Student: The target is thioredoxin.

Its sequence is: MTTKQQFNNFAEMISGADVPVLVDFYAAWCGPCQMMAPILEQVNERLKSKIRIVKIDTDKYPQLASQYQIHALPTLVLFKQGQPVDRIEGVVPAPNLIEHLQALI

The starting minibinder is: MTEEQFEYMKERFARHRAEEAKEDLKAGKTRREIFRDTLELMEKVLRERFGIEDEEELRRYMREVRRELRRAMREYYRKFRRLGYRFKR

Predicted starting complex, target first:
């Protein structure tokens, strides 16, 4: 899969979604990223039908990570109607993240 | 694994793990233990996440990872010393 194909597939997924998409940019060696997994499970439980959660491994997709200027890990980017509308760097407790997302979706 | 993927991961891994070493030092780990554990983590990632099975290829990648990690940890320990932290040897 070429870099252009990877980007086109990502862009199609984001643009084609009928709900906002929260993208978790992570890496396998990232300890704080592991802390986000149970937090995102709680977000998904609470907001399931109102949001879609997608995980992107930045080591497998470095040009995608570079395009969105992912420098800190984890980084969450919220997309609405194909456009990035919010960005959260670092670990955030589930109640705070849910309240924040509810205000944006 | 592409060369671009490896270069991207190598630098970022080394810097993030060196920064995280502060918490490991506070927990009582030595600098030698942190260095060894960190290299073991990357070797596991290369084998399990990127499917590198050839031992000579793995050794080549790990040689570069070791070099980059040593550089990053030296820089970060210098910063810690300026802030007054003391380390177990």
């Amino acid at each position: 899969m070429t870099t252009k194909q990877q980007f086109n597939n990502f862009a199609e997924m984001i643009s084609g979604a009928d709900v906002p998409v929260l993208v978790d940019f992570y890496a396998a060696w990232c300890g704080p990223c592991q802390m986000m997994a149970p937090i995102l499970e709680q977000v998904n439980e609470r907001l399931k039908s109102k949001i879609r959660i997608v995980k992107i491994d930045t080591d497998k997709y470095p040009q995608l990570a570079s395009q969105y200027q992912i420098h800190a890990l984890p980084t969450l980017v919220l997309f609405k109607q194909g456009q990035p509308v919010d960005r959260i760097e670092g670990v955030v407790p589930a109640p705070n993240l849910i309240e924040h997302l509810q205000a944006l979706i | 694994m592409t060369e671009e993927q490896f270069e991207y991961m190598k630098e970022r891994f080394a810097r993030h793990r060196a920064e995280e070493a502060k918490e490991d030092l506070k927990a009582g780990k030595t600098r030698r233990e942190i260095f060894r554990d960190t290299l073991e983590l990357m070797e596991k990632v290369l084998r399990e996440r990127f499917g590198i099975e050839d031992e000579e290829e793995l050794r080549r990648y790990m040689r570069e990872v070791r070099r980059e990690l040593r550089r990053a940890m030296r820089e970060y320990y210098r910063k810690f010393r300026r802030l007054g932290y003391r380390f177990k040897r």

Every structure and effect on binding here is a computational prediction, not a measurement.

Should the binder mutation V45->K be considered a gain-of-binding variant?

Tutor: No, it is predicted to lose binding. V45, in the binder's second helix, rests against target A28 and W29. With lysine, the binder has no reliable placement, plausibly because a long, charged side chain suits that nonpolar contact poorly. The starting design remains the incumbent, our best so far.

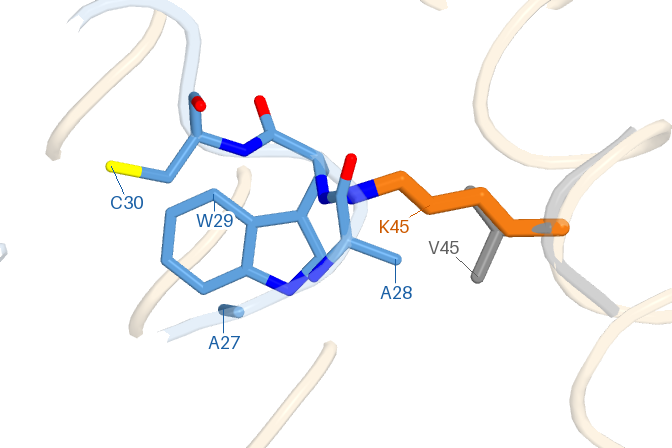
V45->K, overlaid on the earlier pose, with the old side chain gray, the new one orange and target A28 and W29 blue. Only one of the repeated predictions is pictured each time, with dashes for its possible hydrogen bonds; the text follows the consensus of the predictions, so the two can differ.

Student: Where does Y8->F + L41->R stand relative to the incumbent?

Tutor: Behind it in predicted binding. Binder Y8, in the first helix, touches target T58 and P62, while binder L41, in the second, touches target W29. The variant's pose is uncertain. Removing a hydroxyl looks milder than putting a charge beside tryptophan, but the two effects cannot be separated.

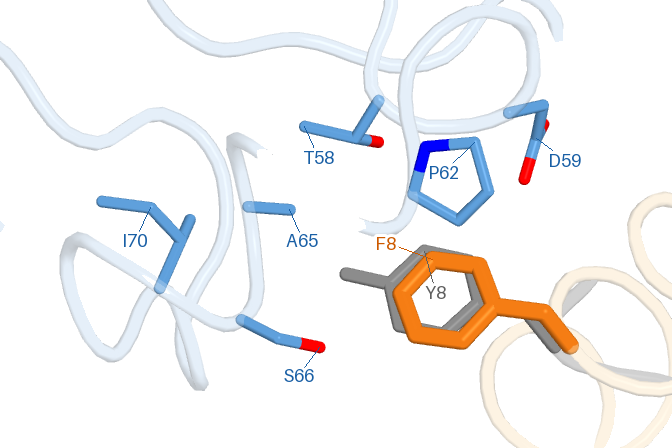
Y8->F near target T58, D59 and P62.

Student: What's Y8->E likely to do to binding?

Tutor: Likely diminish it. The tyrosine ring offers target T58 and P62 a broad surface, and with glutamate no dependable complex emerges. Losing the ring may matter, as may bringing a negative charge near target D59.

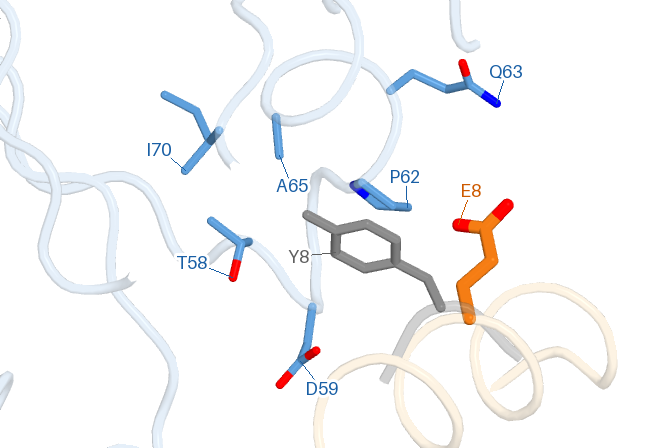
Y8->E near target T58, D59 and P62.

Student: Is R12->F a neutral change as far as binding goes?

Tutor: No, it's predicted to be detrimental. From the first helix, binder R12 lies against target W29, hydrogen bonds to T58 and forms a salt bridge with D59. Phenylalanine leaves the docking unresolved. It can make neither polar interaction, and its rigid ring may also fit badly here.

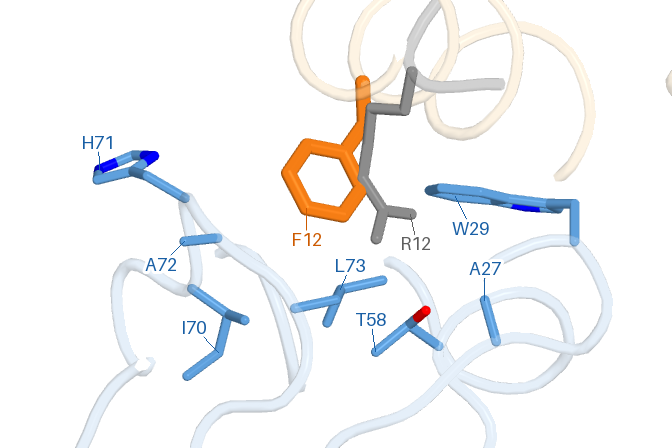
R12->F near target W29, T58 and L73.

Student: Give a verdict on F13->Y: tighter, looser or the same?

Tutor: Looser, by prediction. Binder F13, also in the first helix, contacts target W29, and the tyrosine variant finds no convincing position. The only addition is a hydroxyl, which might be costly to bury without a hydrogen-bond partner.

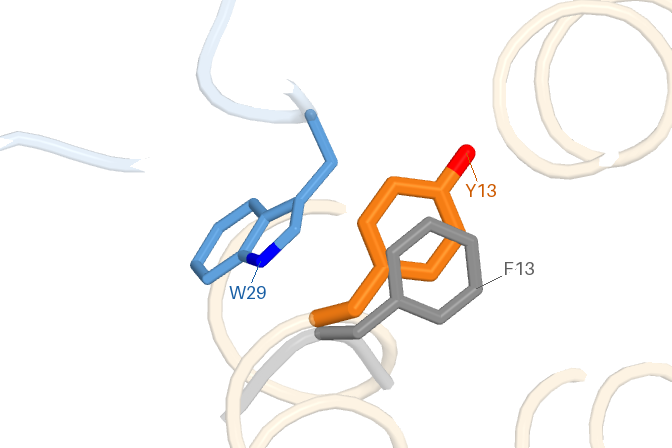
F13->Y beside target W29.

Student: Is M9->S an upgrade?

Tutor: No, a predicted downgrade. Binder M9 reaches from the first helix to target W29 and D59. The serine variant cannot be placed with confidence, and I infer that such a small, polar side chain leaves methionine's space unfilled.

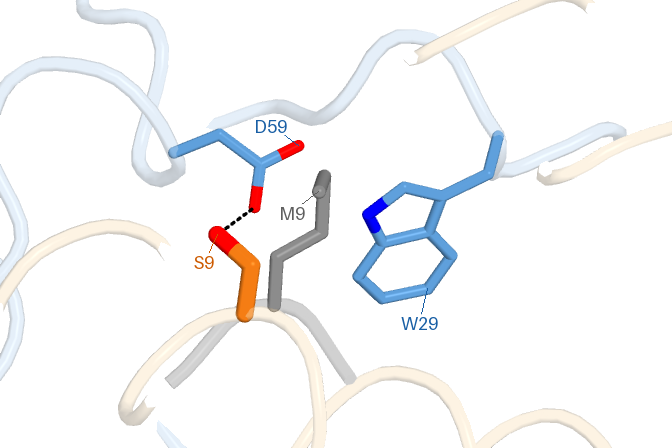
M9->S beside target W29 and D59.

Student: Should R12->N + F50->W be considered a gain-of-binding variant?

Tutor: Yes, the predicted gain is large, and it becomes the incumbent. Binder N12 still touches target W29 but gives up arginine's bonds to T58 and D59. In the second helix, binder W50 covers target D59 and K60, as phenylalanine does, and binder Y8 gains contact with target D59.

The larger ring may cover that patch better, or the compact asparagine may let the first helix settle. Neither mutation can take the credit alone, but the pair evidently manages without that salt bridge.

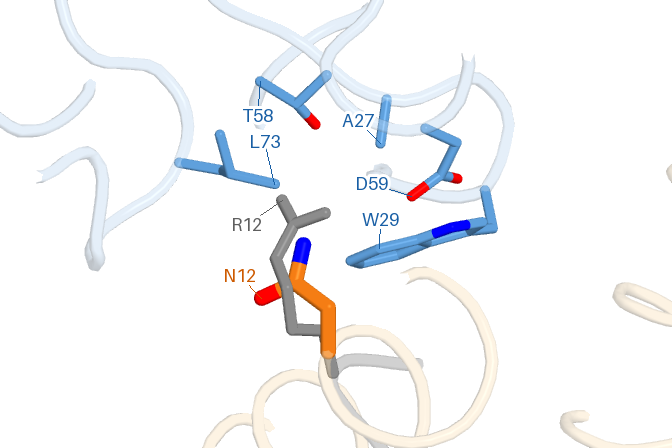
R12->N near target W29, T58 and D59.

Student: Where does W50->E stand against this new incumbent?

Tutor: Far behind in modelled binding. Glutamate forms a salt bridge with target K60 but loses the ring's packing against D59 and K60. Binder R49 also loses its bonds to target Y26 and D57, and binder E4 its packing against target Q63. An exposed charge pair seems a poor exchange for a broad aromatic contact.

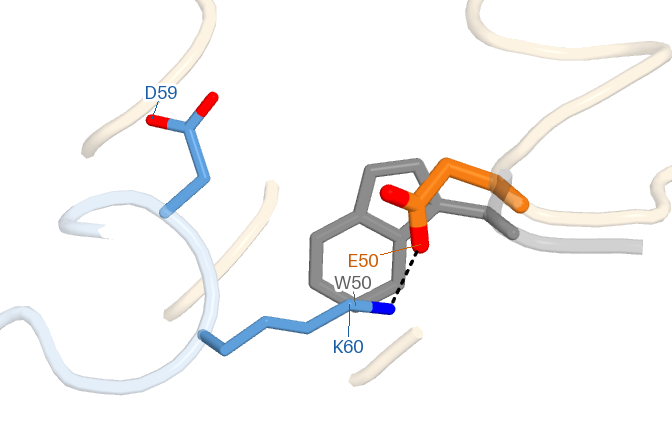
W50->E beside target D59 and K60.

Student: What's Y85->E + R86->Y likely to do to binding?

Tutor: Likely diminish it. Both positions lie in a binder loop, and neither has a lasting contact with the target before or after. The contacts don't explain this result.

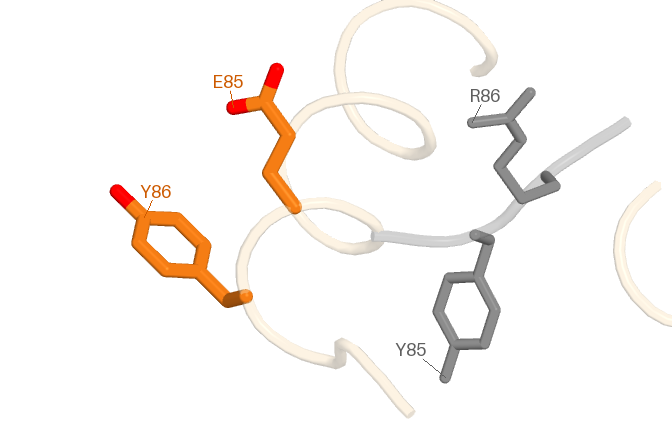
Y85->E + R86->Y, with the old binder overlaid on the new pose and no target residue close enough to draw.

Student: Is R49->E a neutral change?

Tutor: Yes, it is predicted to be about neutral, so the incumbent keeps arginine. Binder R49, in the second helix, hydrogen bonds to target Y26, pairs with D57 and touches A28 and K60. Glutamate retains only the A28 contact. However, arginine also puts a positive charge close to target K60, and relieving that repulsion may offset the lost bonds.

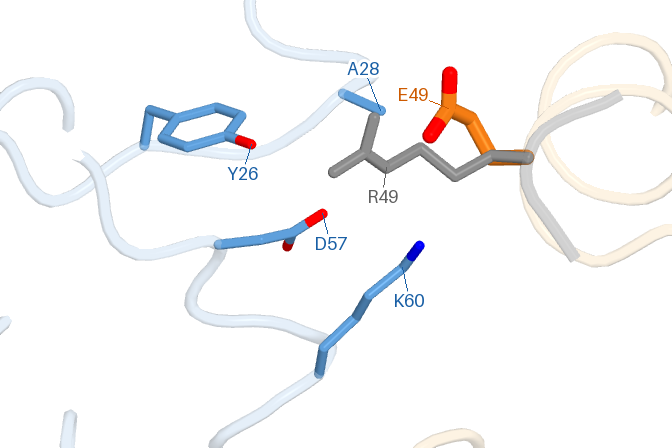
R49->E among target Y26, A28, D57 and K60.

Student: What is the verdict on R15->M + R17->L: tighter, looser or the same?

Tutor: Much looser, as computed. In the binder's first helix, R15 only grazes target H71 and R17 has no consistent partner, yet the variant has no trustworthy pose. Such sparse contacts don't account for the loss. Making both charged positions hydrophobic might affect the binder itself, though that is speculation.

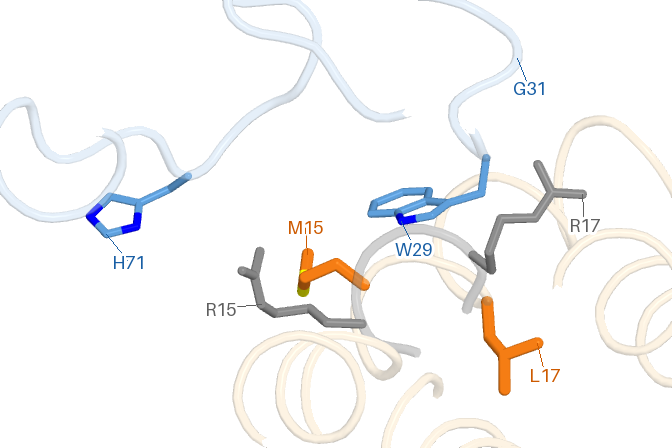
R15->M + R17->L, overlaid on the earlier pose, near target W29, G31 and H71.

Student: Is R17->K an upgrade?

Tutor: Yes, a predicted upgrade, and it joins N12 and W50 in the incumbent. Where arginine makes no persistent contact, lysine donates a hydrogen bond to the backbone of target W29, although binder V45 loses touch with target A28. The charge is unchanged, so lysine's reach and smaller tip probably suit that backbone better.

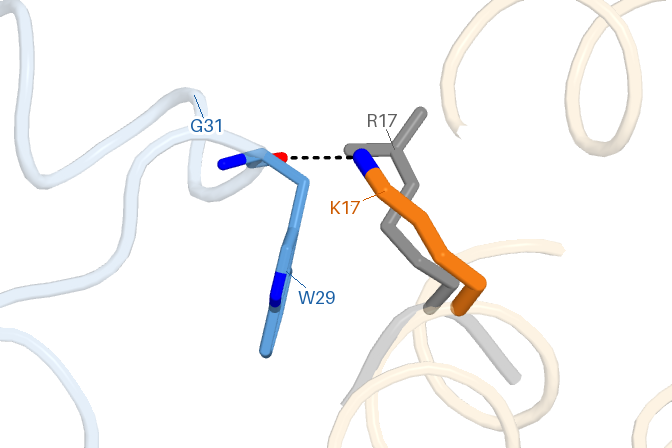
R17->K near target W29 and G31.

Student: Should R49->V be considered a gain-of-binding variant?

Tutor: No, a large loss is predicted. Valine keeps none of arginine's contacts with target Y26, A28, D57 and K60, though binder V45 regains target A28. Since glutamate is tolerated in the previous incumbent, the missing salt bridge is unlikely to be the whole reason. Valine is short and branches next to the backbone, so it may both fall short of the target and sit poorly in the helix.

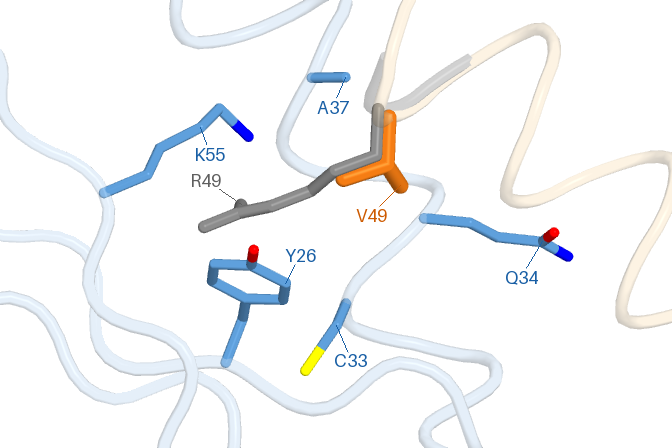
R49->V, with the old binder overlaid on the new pose, near target Y26, C33, Q34, A37 and K55.

Student: Where does E4->H stand relative to the incumbent?

Tutor: About level in predicted binding, so E4 stays. Near the start of the binder's first helix, glutamate touches target P62 and Q63 and hydrogen bonds to Q63. Histidine keeps both packing contacts without the bond, suggesting that this bond adds little.

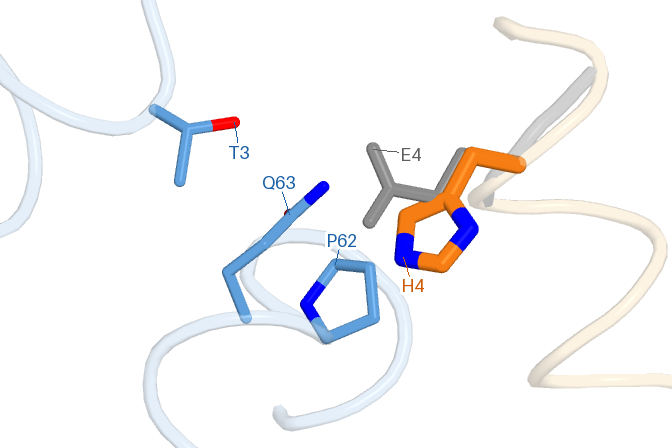
E4->H near target T3, P62 and Q63.

Student: What's F13->Y + R49->N likely to do to binding?

Tutor: Likely diminish it greatly. Binder Y13 still meets target W29, but binder N49 keeps only target A28. Packing also disappears between binder E4 and target P62, binder Q5 and target K60, and binder N12 and target W29, while binder V45 regains target A28. F13->Y is unfavorable alone in the starting design, so it may contribute, but each mutation's share is unknown.

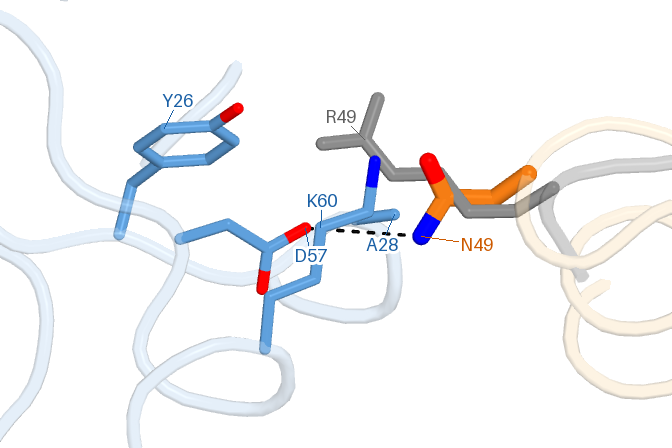
R49->N among target Y26, A28, D57 and K60.

Student: Is Y8->R neutral as far as binding goes?

Tutor: No, it's expected to be strongly detrimental. Tyrosine spans target T58, D59 and P62, whereas arginine touches only P62 and makes no salt bridge with D59. Binder E4 loses its packing against target P62 and Q63, though binder V45 again reaches target A28. With either charge faring poorly at position 8, the ring's shape is probably what counts.

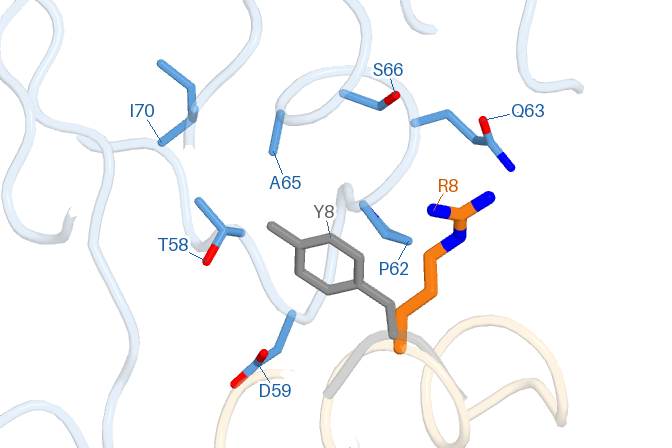
Y8->R near target T58, D59, P62 and Q63.

Student: Give a verdict on R15->N + K17->E: tighter, looser or the same?

Tutor: Much looser, in the prediction. Binder R15 merely brushes target H71, while binder K17 bonds to the backbone of target W29. The variant's binding mode is unclear. Glutamate cannot donate lysine's hydrogen bond, which is one possible cause, but the change at position 15 could matter too.

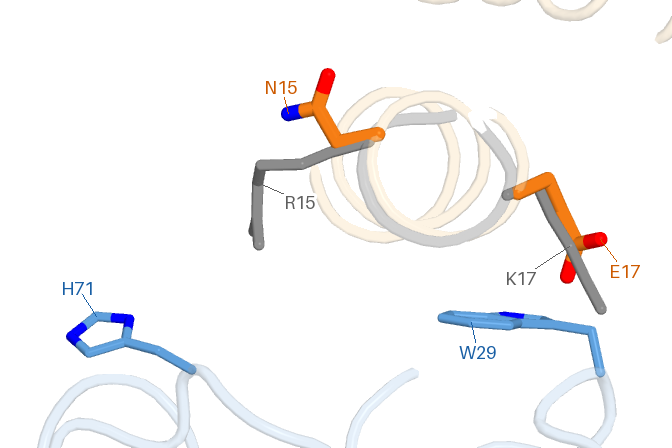
R15->N + K17->E, overlaid on the earlier pose, near target W29 and H71.

Student: Is E20->L + V45->I an upgrade?

Tutor: No, a large predicted downgrade. Binder E20, in the first helix, has a faint contact with target P32 that leucine lacks. Binder I45 keeps valine's contact with target W29 and adds A28. Meanwhile, binder H16 loses its hydrogen bond to the backbone of target H71 and its packing against L73. The extra bulk at 45 might shift the binder, but either mutation could be responsible.

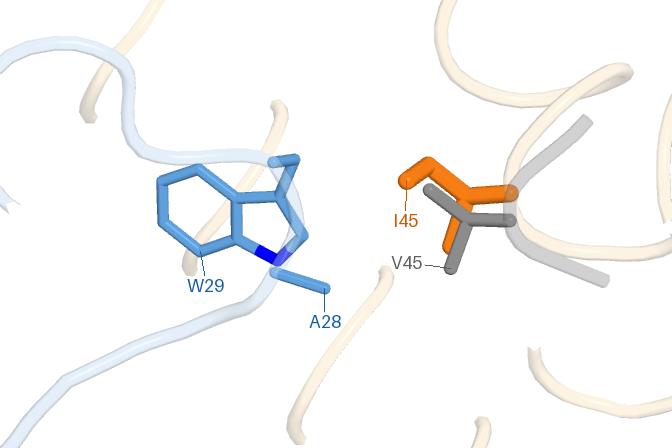
V45->I beside target A28 and W29.

Student: Should E4->R + R49->W be considered a gain-of-binding variant?

Tutor: No, it is predicted to lose a great deal of binding. Binder E4 meets target P62 and Q63, and binder R49 meets target Y26, A28, D57 and K60. With both replaced, the complex is too uncertain to read new contacts from. Tryptophan may crowd that largely polar patch, but the charge reversal at position 4 cannot be excluded as a cause.

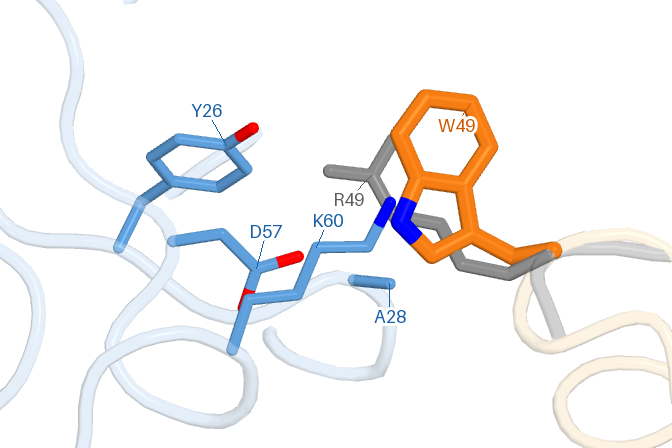
R49->W, overlaid on the earlier pose, among target Y26, A28, D57 and K60.

Student: Which design comes out best overall?

Tutor: The one carrying R12->N + R17->K + F50->W. Its predicted binding is far better than the starting design's, and its interface is modelled with confidence.

Its sequence is: MTEEQFEYMKENFARHKAEEAKEDLKAGKTRREIFRDTLELMEKVLRERWGIEDEEELRRYMREVRRELRRAMREYYRKFRRLGYRFKR

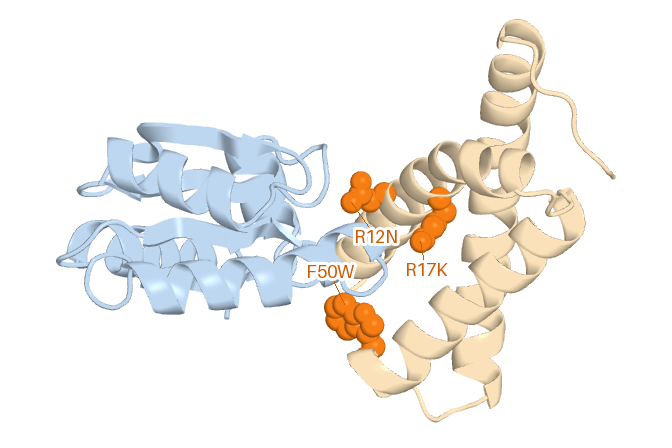
The final complex, with the target pale blue, the binder pale orange and the side chains that differ from the start as orange spheres.

Student: So what does this target want from a binder?

Tutor: The predictions favor a mostly hydrophobic cradle for target W29, built across two helices from binder M9, N12, F13, H16, L41, M42 and V45. Beside it they favor aromatic rings: binder Y8 over target T58, D59 and P62, and binder W50 over target D59 and K60. The benefit of W50 is seen only together with the compact, polar N12.

Around that core, the favored design hydrogen bonds to the target's backbone, from binder Q5 to target K60, binder H16 to target H71 and binder K17 to target W29. Binder position 49 appears to prefer a fairly long, charged side chain, arginine or glutamate, while position 4 accepts glutamate or histidine.

In the binder, the predictions argue against charges at 8 and 45, glutamate at 50, serine at 9, phenylalanine at 12, tyrosine at 13 and valine at 49. They also suggest caution with R15 and the loop at 85 and 86, where paired mutations fare poorly despite little or no contact with the target.